A tryptophan on a β-strand, flanked by an isoleucine and acidic side chains, was the landmark of this site on RsfS, the bacterial ribosomal silencing factor. Nearby helices and loops added leucines, a tyrosine and a second tryptophan. Variants of a 116-residue nanobody were ranked against this surface, each made from and compared with the best design so far, the incumbent. All structures and binding effects were model predictions, and experiments might show otherwise.

Target sequence: MKTNELVEACGRLADDKKAVDVVIMDLNGLTDIADYFVIASGTGERHVRTIADGIREGMKQEGTLPFAVEGYDEGRWIILDYQNVIVHVFLESLRELYDLESLWIEAKRHRVTKENKDIEVGNE

Starting nanobody: QLQLVESGGGLVQAGGSLRLSCTASGSTSFMGWFRQGPGKEREFVAVILINYGRIYYVDSVKGRFTISRDNAKNTLYLQMNSLKSEDTAVYYCAAIEGDENPKKYWGKGTRVTVSS

Computed backbone of the complex, before any changes:
Amino acid sequence: MKTNELVEACGRLADDKKAVDVVIMDLNGLTDIADYFVIASGTGERHVRTIADGIREGMKQEGTLPFAVEGYDEGRWIILDYQNVIVHVFLESLRELYDLESLWIEAKRHRVTKENKDIEVGNE
Amino acid sequence: QLQLVESGGGLVQAGGSLRLSCTASGSTSFMGWFRQGPGKEREFVAVILINYGRIYYVDSVKGRFTISRDNAKNTLYLQMNSLKSEDTAVYYCAAIEGDENPKKYWGKGTRVTVSS
């Protein structure tokens, strides 16, 4: 699966599980840790796990498994490591505290919203 | 009430090396170095996600700086090699402590000046 397809799928799958404030950060040219971060929030520990499960199951259906999964049991900060794409699912209150988004201020950001997903049918 | 004490700053010639230390008064889940150069905003330098063992560097220091931690001493280190004038800044240690109500703490900073 190509990296741009992977990152877009992770963003969609997070939003499908009603993740709060899904942001895709383009890190190309800024670091070699990953090409993209996908950052999302859940409103509670169970919701955080549900978001991570939605991403993992959706990506598994595409034939892609994460290299690592961390923090799942506690549901406060789950990392899904797809190598070129790293997904961070935070409990809402912890996202601002860790503030990973500010580490690369120059990164281009794409917010995943209903408008971006184009849920309008027959819009022609 | 976590206390962070930085040390190791000083004046060093370009191409030289310096080692910063930050000792925390308790256990932490996140520690990192940030810096603020003259007339600039504070920027991240290096962070370690202690519970996950992940380390991130800002690109401008990659290959020159190494972050490390002594868990027994609750001490974070920043080994700075091949220093450049643009590395001149006040370096701040930051950490997150707490299980149920985590809070972020900042040290008072240590000054690094790189001269030619």
């Amino acid at each position: 699966m190509k990296t741009n397809e992977l990152v877009e799928a992770c963003g969609r799958l997070a939003d499908d599980k009603k993740a709060v404030d899904v942001v895709i950060m383009d890190l190309n040219g800024l670091t070699d840790i990953a090409d993209y971060f996908v950052i999302a929030s859940g409103t509670g520990e169970r919701h955080v796990r549900t978001i991570a499960d939605g991403i993992r199951e959706g990506m598994k259906q595409e034939g892609t498994l994460p290299f690592a999964v961390e923090g799942y049991d506690e549901g406060r900060w789950i990392i899904l490591d797809y190598q070129n794409v790293i997904v961070h699912v935070f409990l809402e209150s912890l996202r601002e505290l860790y503030d990973l988004e500010s580490l690369w201020i120059e990164a281009k950001r794409h917010r995943v919203t209903k408008e971006n997903k184009d849920i309008e049918v027959g819009n022609e | 009430q976590l206390q962070l004490v930085e040390s190791g700053g000083g004046l060093v010639q370009a191409g030289g090396s310096l080692r910063l230390s930050c000792t925390a008064s308790g256990s932490t889940s996140f520690m990192g170095w940030f810096r603020q150069g003259p007339g600039k905003e504070r920027e991240f330098v290096a962070v370690i996600l202690i519970n996950y063992g992940r380390i991130y560097y800002v690109d401008s220091v990659k290959g020159r700086f190494t972050i490390s931690r002594d868990n027994a001493k609750n001490t974070l280190y920043l080994q700075m090699n091949s220093l450049k004038s643009e590395d001149t800044a006040v370096y701040y240690c930051a950490a997150i402590e707490g299980d149920e109500n985590p809070k972020k703490y900042w040290g008072k900073g240590t000054r690094v000046t790189v001269s030619s």

Numbering ran sequentially along each chain, with no antibody scheme, and every substitution was in the binder.

The first mutant, Y56T, replaced a tyrosine that lay against the target's I33, F37 and W104. It left the nanobody a far weaker predicted binder, with no reliable placement on the target. Threonine was probably too short to fill the space among those hydrophobic side chains.

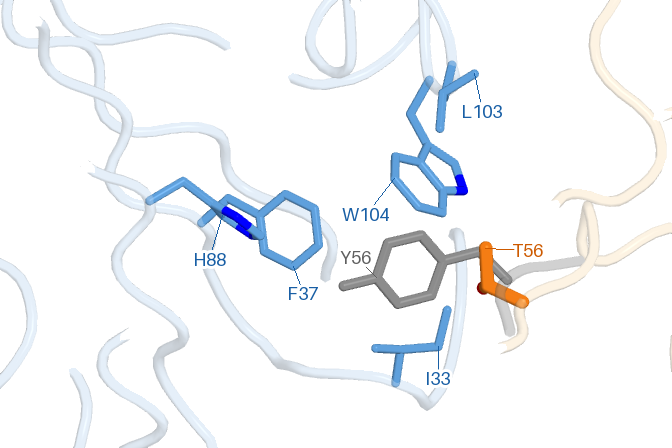
Y56T beside target I33, F37 and W104, with the old side chain gray, the new one orange and target residues blue. The close-ups each come from a single predicted structure, whose polar contacts are dashed; the discussion ignores those that don't recur across predictions.

F30W, Y52F and D99Y came together. Binder F30 had rested on target Y98, and D99 had made a backbone hydrogen bond to target R76. Y52 had covered target E70, G71, W77 and I79 and hydrogen-bonded to the W77 backbone. For modelled binding, the trio was beneficial, and it became the incumbent. W30 stayed on Y98, F52 gave up G71 and the hydrogen bond, and Y99 added packing against R76. Extra buried surface may have helped, but no single substitution could take the credit.

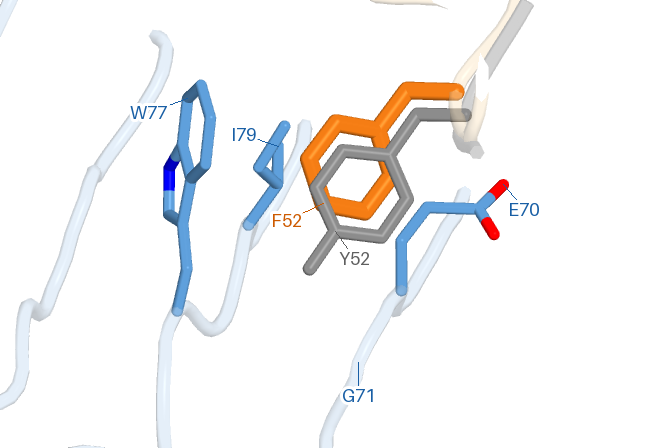
Y52F among target E70, G71, W77 and I79.

W30L exchanged the indole on target Y98 for a branched aliphatic group. Its computed effect on binding was strongly negative, and no dependable complex emerged. Both phenylalanine and tryptophan had held this contact, so I suspect the tyrosine needed a broad, flat partner.

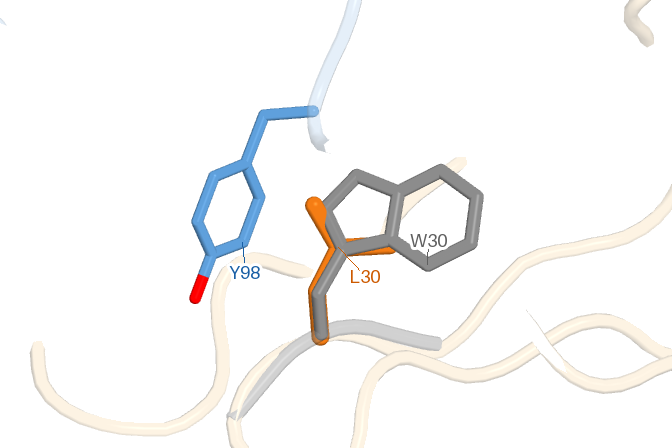
W30L next to target Y98.

The next mutant combined F52I, E100D and P102I. Binder F52 had lain over target E70, W77 and I79, E100 had grazed R76, and P102 had nestled against the helical L94 and L97. The set was predicted to weaken binding greatly. With no trustworthy pose to inspect, I could only guess at the lost ring at 52 or the lost proline rigidity at 102.

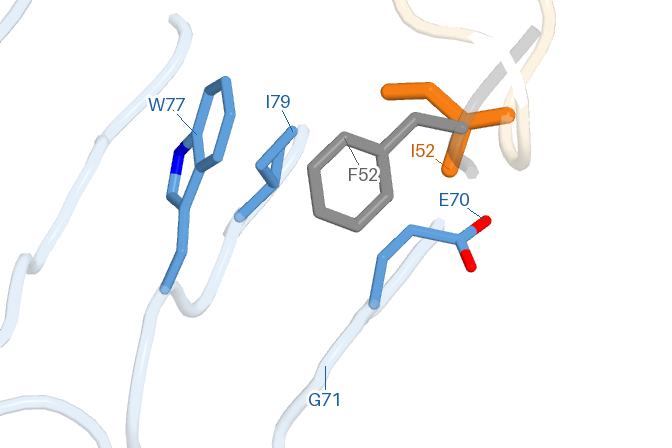
F52I with target E70, G71, W77 and I79.

L49F, Y99K and K103R altered a leucine on target W77, the tyrosine on target R76 and a lysine just brushing target L97. I'd call this mutant a predicted loser for binding, though it still docked. F49 kept W77 and also reached target L100, while R103 remained peripheral. K99 lost both the packing and the backbone bond to R76, perhaps through repulsion between like charges, though its share of the loss was not isolated.

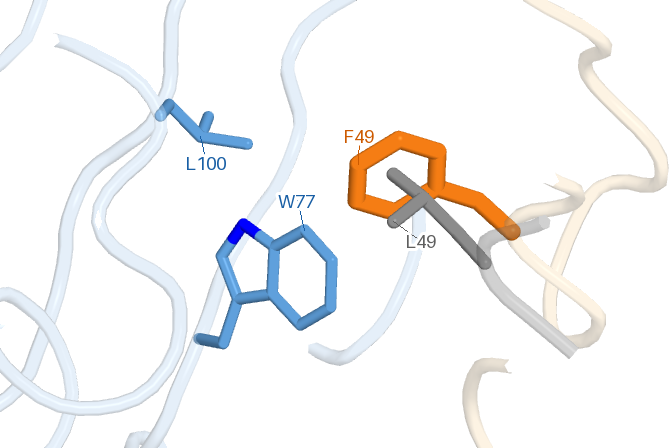
L49F near target W77 and L100.

I55E and Y56N changed two neighbors, one skimming target I33 and the other seated against I33, F37 and W104. The pair left the nanobody a much weaker binder in the model, without a settled pose. Asparagine, like threonine before it, probably could not replace the ring, and a new charge beside a hydrophobic patch may have added to the cost.

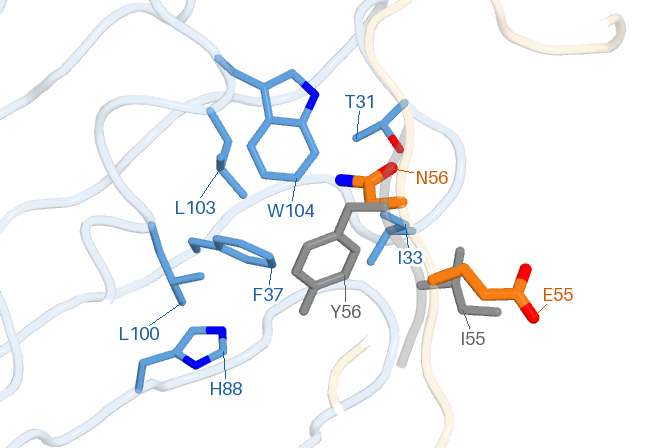
Y56N and I55E facing target T31, I33, F37 and W104.

S29W put the largest side chain where a serine had hydrogen-bonded to target Y98. For predicted binding, it was very harmful. No convincing pose remained, plausibly because the hydroxyl was gone and a second indole beside binder W30 crowded the helix.

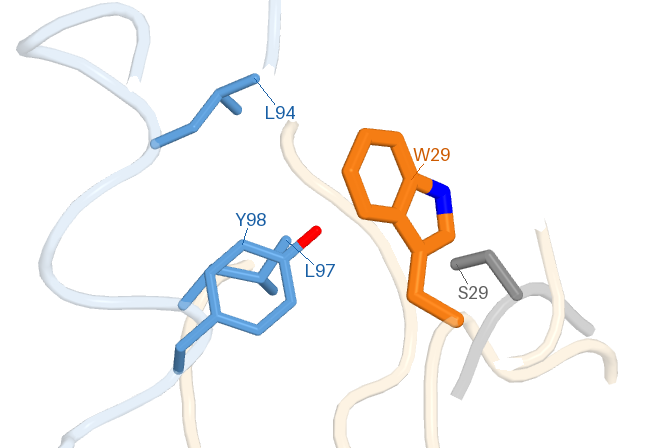
S29W alongside target L94, L97 and Y98.

P102Q changed only the proline that sat against target L94 and L97. The modelled effect on binding was sharply negative, and the nanobody's position became uncertain. A flexible, polar glutamine likely made a poor partner for two leucines, and it may also have loosened the binder's third antigen-binding loop.

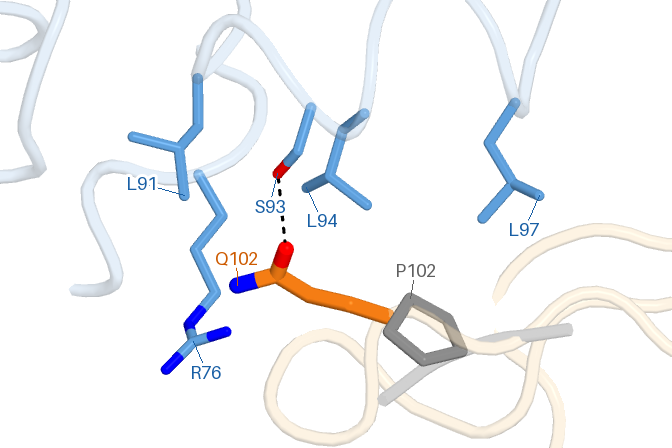
P102Q with target R76, L94 and L97.

R54N replaced an arginine that lay along target I79 and D81 and formed a salt bridge with the latter. It was predicted to weaken binding severely, leaving no well-defined complex. Asparagine has neither the charge to pair with D81 nor arginine's long aliphatic stem, which probably explained the loss.

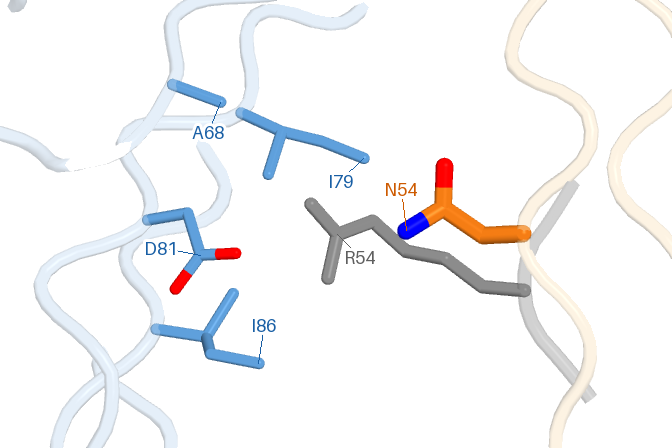
R54N near target A68, I79, D81 and I86.

S29A and Y99D removed the hydroxyl bonded to target Y98 and the ring resting on target R76. I'd call the pair a heavy loser for computed binding, and it yielded no credible pose. The starting design had docked with aspartate at 99, which pointed toward S29A without proving it responsible.

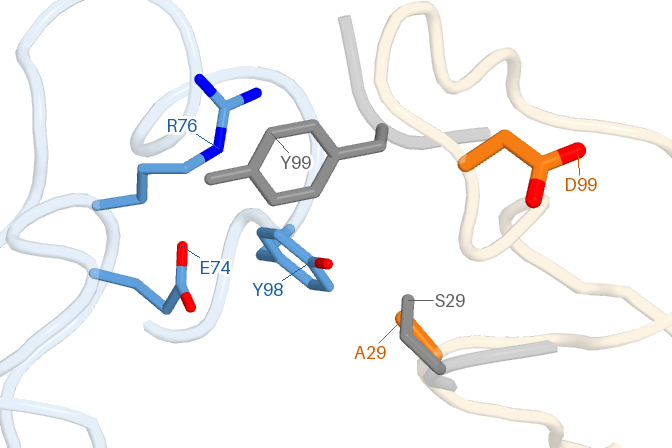
Y99D and S29A with target E74, R76 and Y98.

F52L, made alone, replaced the ring spanning target E70, W77 and I79. It left the nanobody a far poorer predicted binder that could not be placed reliably. Leucine preserved hydrophobicity, so the flat shape of the ring seemed to be what mattered.

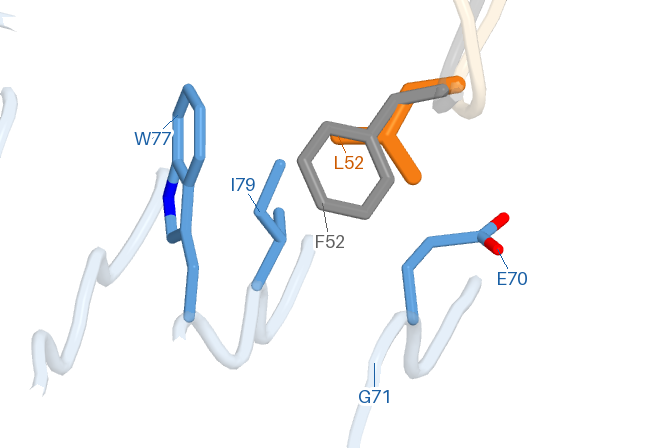
F52L against target E70, G71, W77 and I79.

I55L was paired with K104E. Binder I55 had made only glancing contact with target I33, whereas K104 had leaned on target L97 and hydrogen-bonded to its backbone. For binding in the model, the pair was highly detrimental, and no clear pose survived. Glutamate cannot donate a hydrogen bond to a backbone carbonyl, so I suspected the charge reversal more than the conservative change at 55.

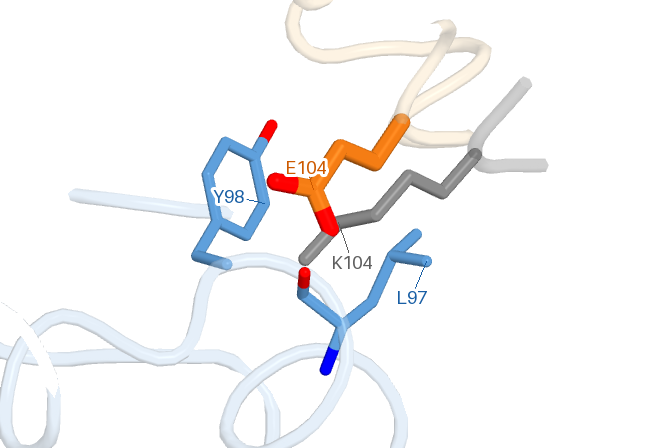
K104E beside target L97 and Y98.

F52E and P102N made two contacts polar, the ring over target E70, W77 and I79 and the proline against L94 and L97. Their predicted effect on binding was deeply negative, with the complex left unresolved. A carboxylate near E70 could have been repelled, and asparagine at 102 may have shared glutamine's problems.

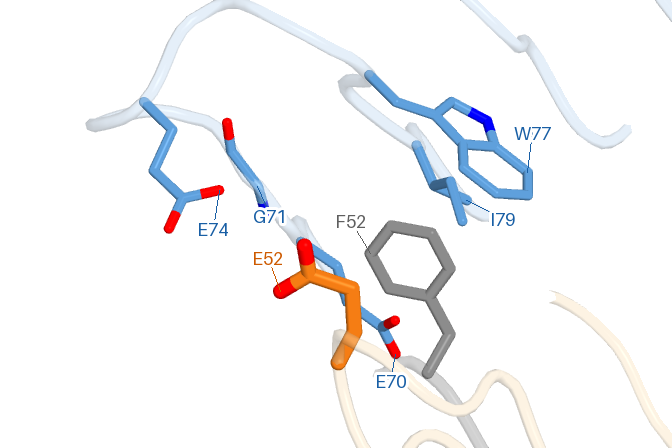
F52E among target E70, E74, W77 and I79.

F52H and G98D changed that same ring on target E70, W77 and I79, along with a glycine that had no steady target contact. They were predicted to strengthen binding, and this mutant became the incumbent. H52 kept all three contacts and regained the hydrogen bond to the W77 backbone that tyrosine had made. Elsewhere, binder E100 gained a backbone bond to target R76, while Y99 lost its packing there and K104 its bond to target L97. A ring that could also hydrogen-bond was an attractive explanation, but D98 may have contributed by reshaping its loop.

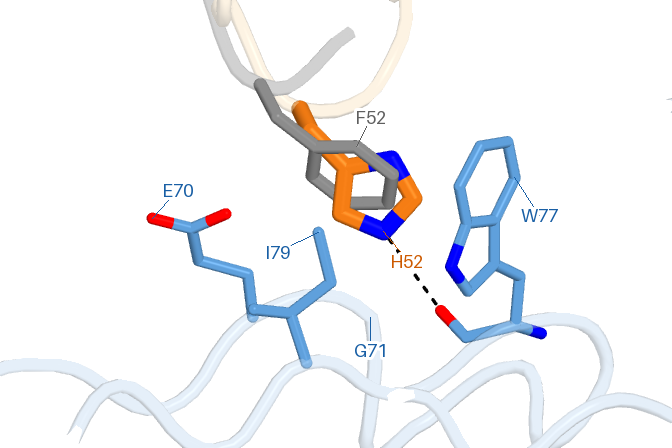
F52H with target E70, G71, W77 and I79.

Y99D then restored the starting residue at a position whose tyrosine now offered only a backbone bond to target R76. I'd call it a big winner for predicted binding, and it was carried forward as the incumbent. D99 made the same backbone bond, so its contacts did not explain the gain. Attraction to the arginine, or removal of an idle ring, might have done so. The result also cast more suspicion on S29A in the earlier pair, although the background differed.

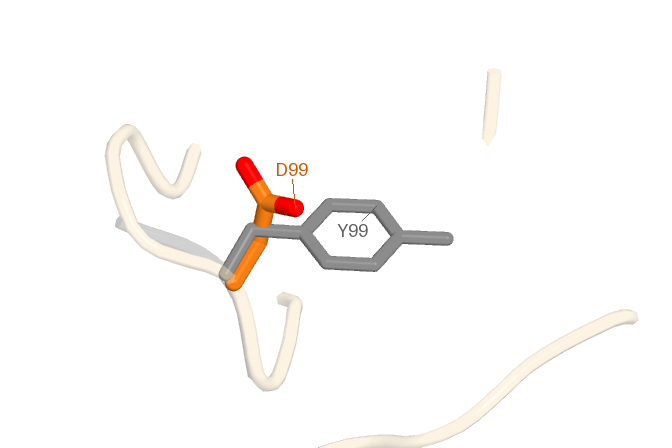
Y99D on the binder, with no target residue close enough to be drawn.

D99Y, K103L and K104F replaced three charged residues. In the incumbent, D99 had bonded through its backbone to target R76, K103 had brushed target L97, and K104 had once more bonded to the L97 backbone. The trio left the nanobody a much weaker computed binder with no assured pose. It undid the preceding gain and removed the donor at 104, and either could have been costly.

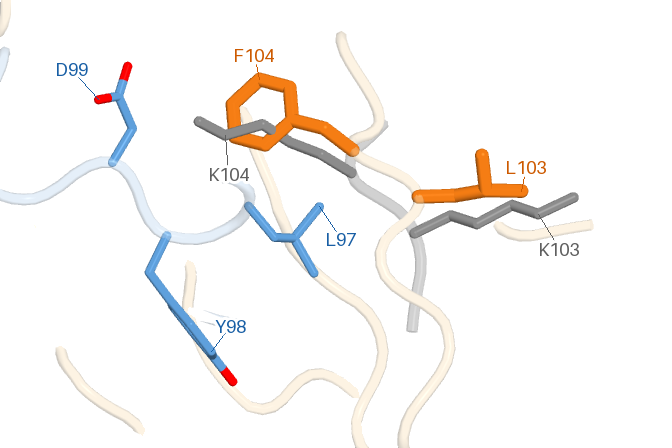
K104F and K103L near target L97, Y98 and D99.

H52V and K104Y altered the histidine lying over target E70, W77 and I79 and the lysine beside target L97, both hydrogen-bonded to the target backbone. For modelled binding, they were very damaging, and no placement was convincing. Valine's lack of a ring fitted the earlier results at 52, though K104Y could not be cleared.

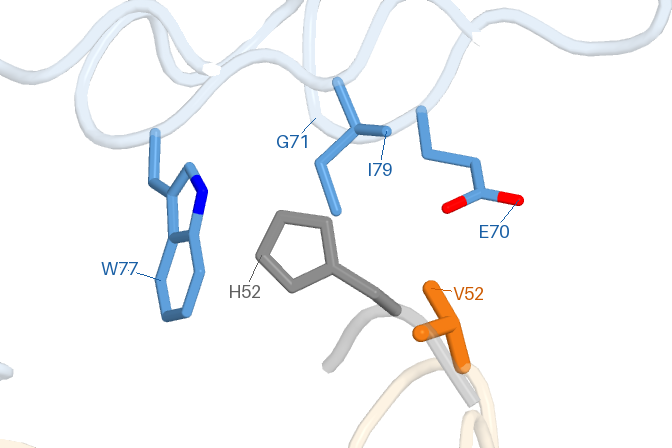
H52V beside target E70, G71, W77 and I79.

R54W came with I96E. Binder R54 had been lying on target I79 and forming salt bridges with both E70 and D81, while I96 had rested against target L97 and Y98. The expected effect on binding was markedly negative, without a reliable complex. Tryptophan could not pair with the acids, and glutamate put charge into a hydrophobic contact, so both were plausible causes.

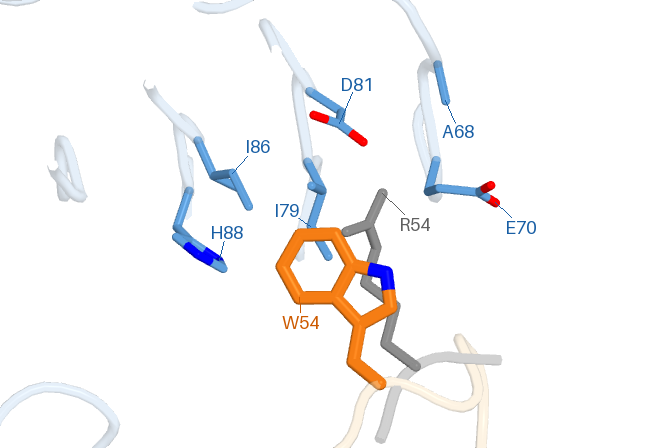
R54W facing target E70, I79, D81 and H88.

H52S put a small hydroxyl side chain in place of the ring that covered target E70, W77 and I79 and bonded to the W77 backbone. It was predicted to weaken binding drastically, and the pose was again indeterminate. Hydrogen-bonding ability was apparently not enough without the ring's reach and surface.

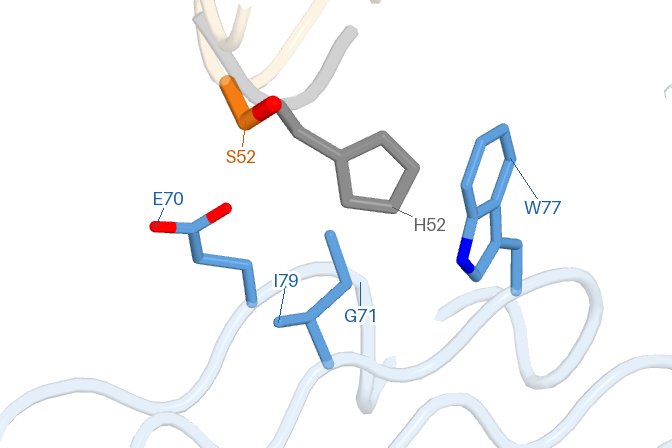
H52S among target E70, G71, W77 and I79.

The best design overall was therefore the incumbent produced by the lone Y99D substitution. It ranked far above the start, with a confidently predicted interface, and differed from it by F30W, Y52H and G98D.

Final nanobody: QLQLVESGGGLVQAGGSLRLSCTASGSTSWMGWFRQGPGKEREFVAVILINHGRIYYVDSVKGRFTISRDNAKNTLYLQMNSLKSEDTAVYYCAAIEDDENPKKYWGKGTRVTVSS

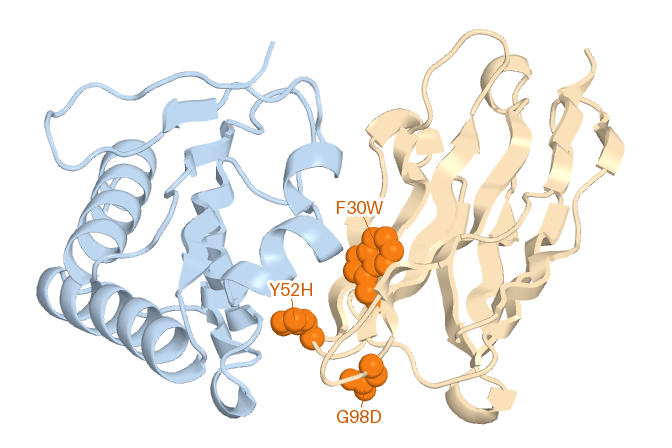
The whole final complex, with the target pale blue, the binder pale orange and side chains that differ from the start as orange spheres.

On the target's strands, the predictions favored a flat ring at binder position 52 over W77 and I79, with histidine in the best design also bonding to the backbone. Beside it they favored R54 for pairing with target E70 and D81, while L49 supported the W77 contact. The hydrophobic patch around target I33, F37, L103 and W104 was met by binder aromatics: Y56, together with the untested F34 and F44. Binder K62, also untested, paired with target D32.

Along the helix bearing target L94, L97 and Y98, the favored binder had a small hydrogen-bonding serine at 29, an aromatic at 30 and proline at 102. Hydrophobic I96 and the donor K104 also seemed worth keeping, though they were changed only in combinations. Target R76 was held by backbone bonds from binder 99 and 100, with aspartate preferred to tyrosine at 99 once H52 and D98 were present. The predictions argued against removing the rings at 30, 52 or 56, adding bulk at 29, neutralizing 54, or putting a flexible polar residue at 102.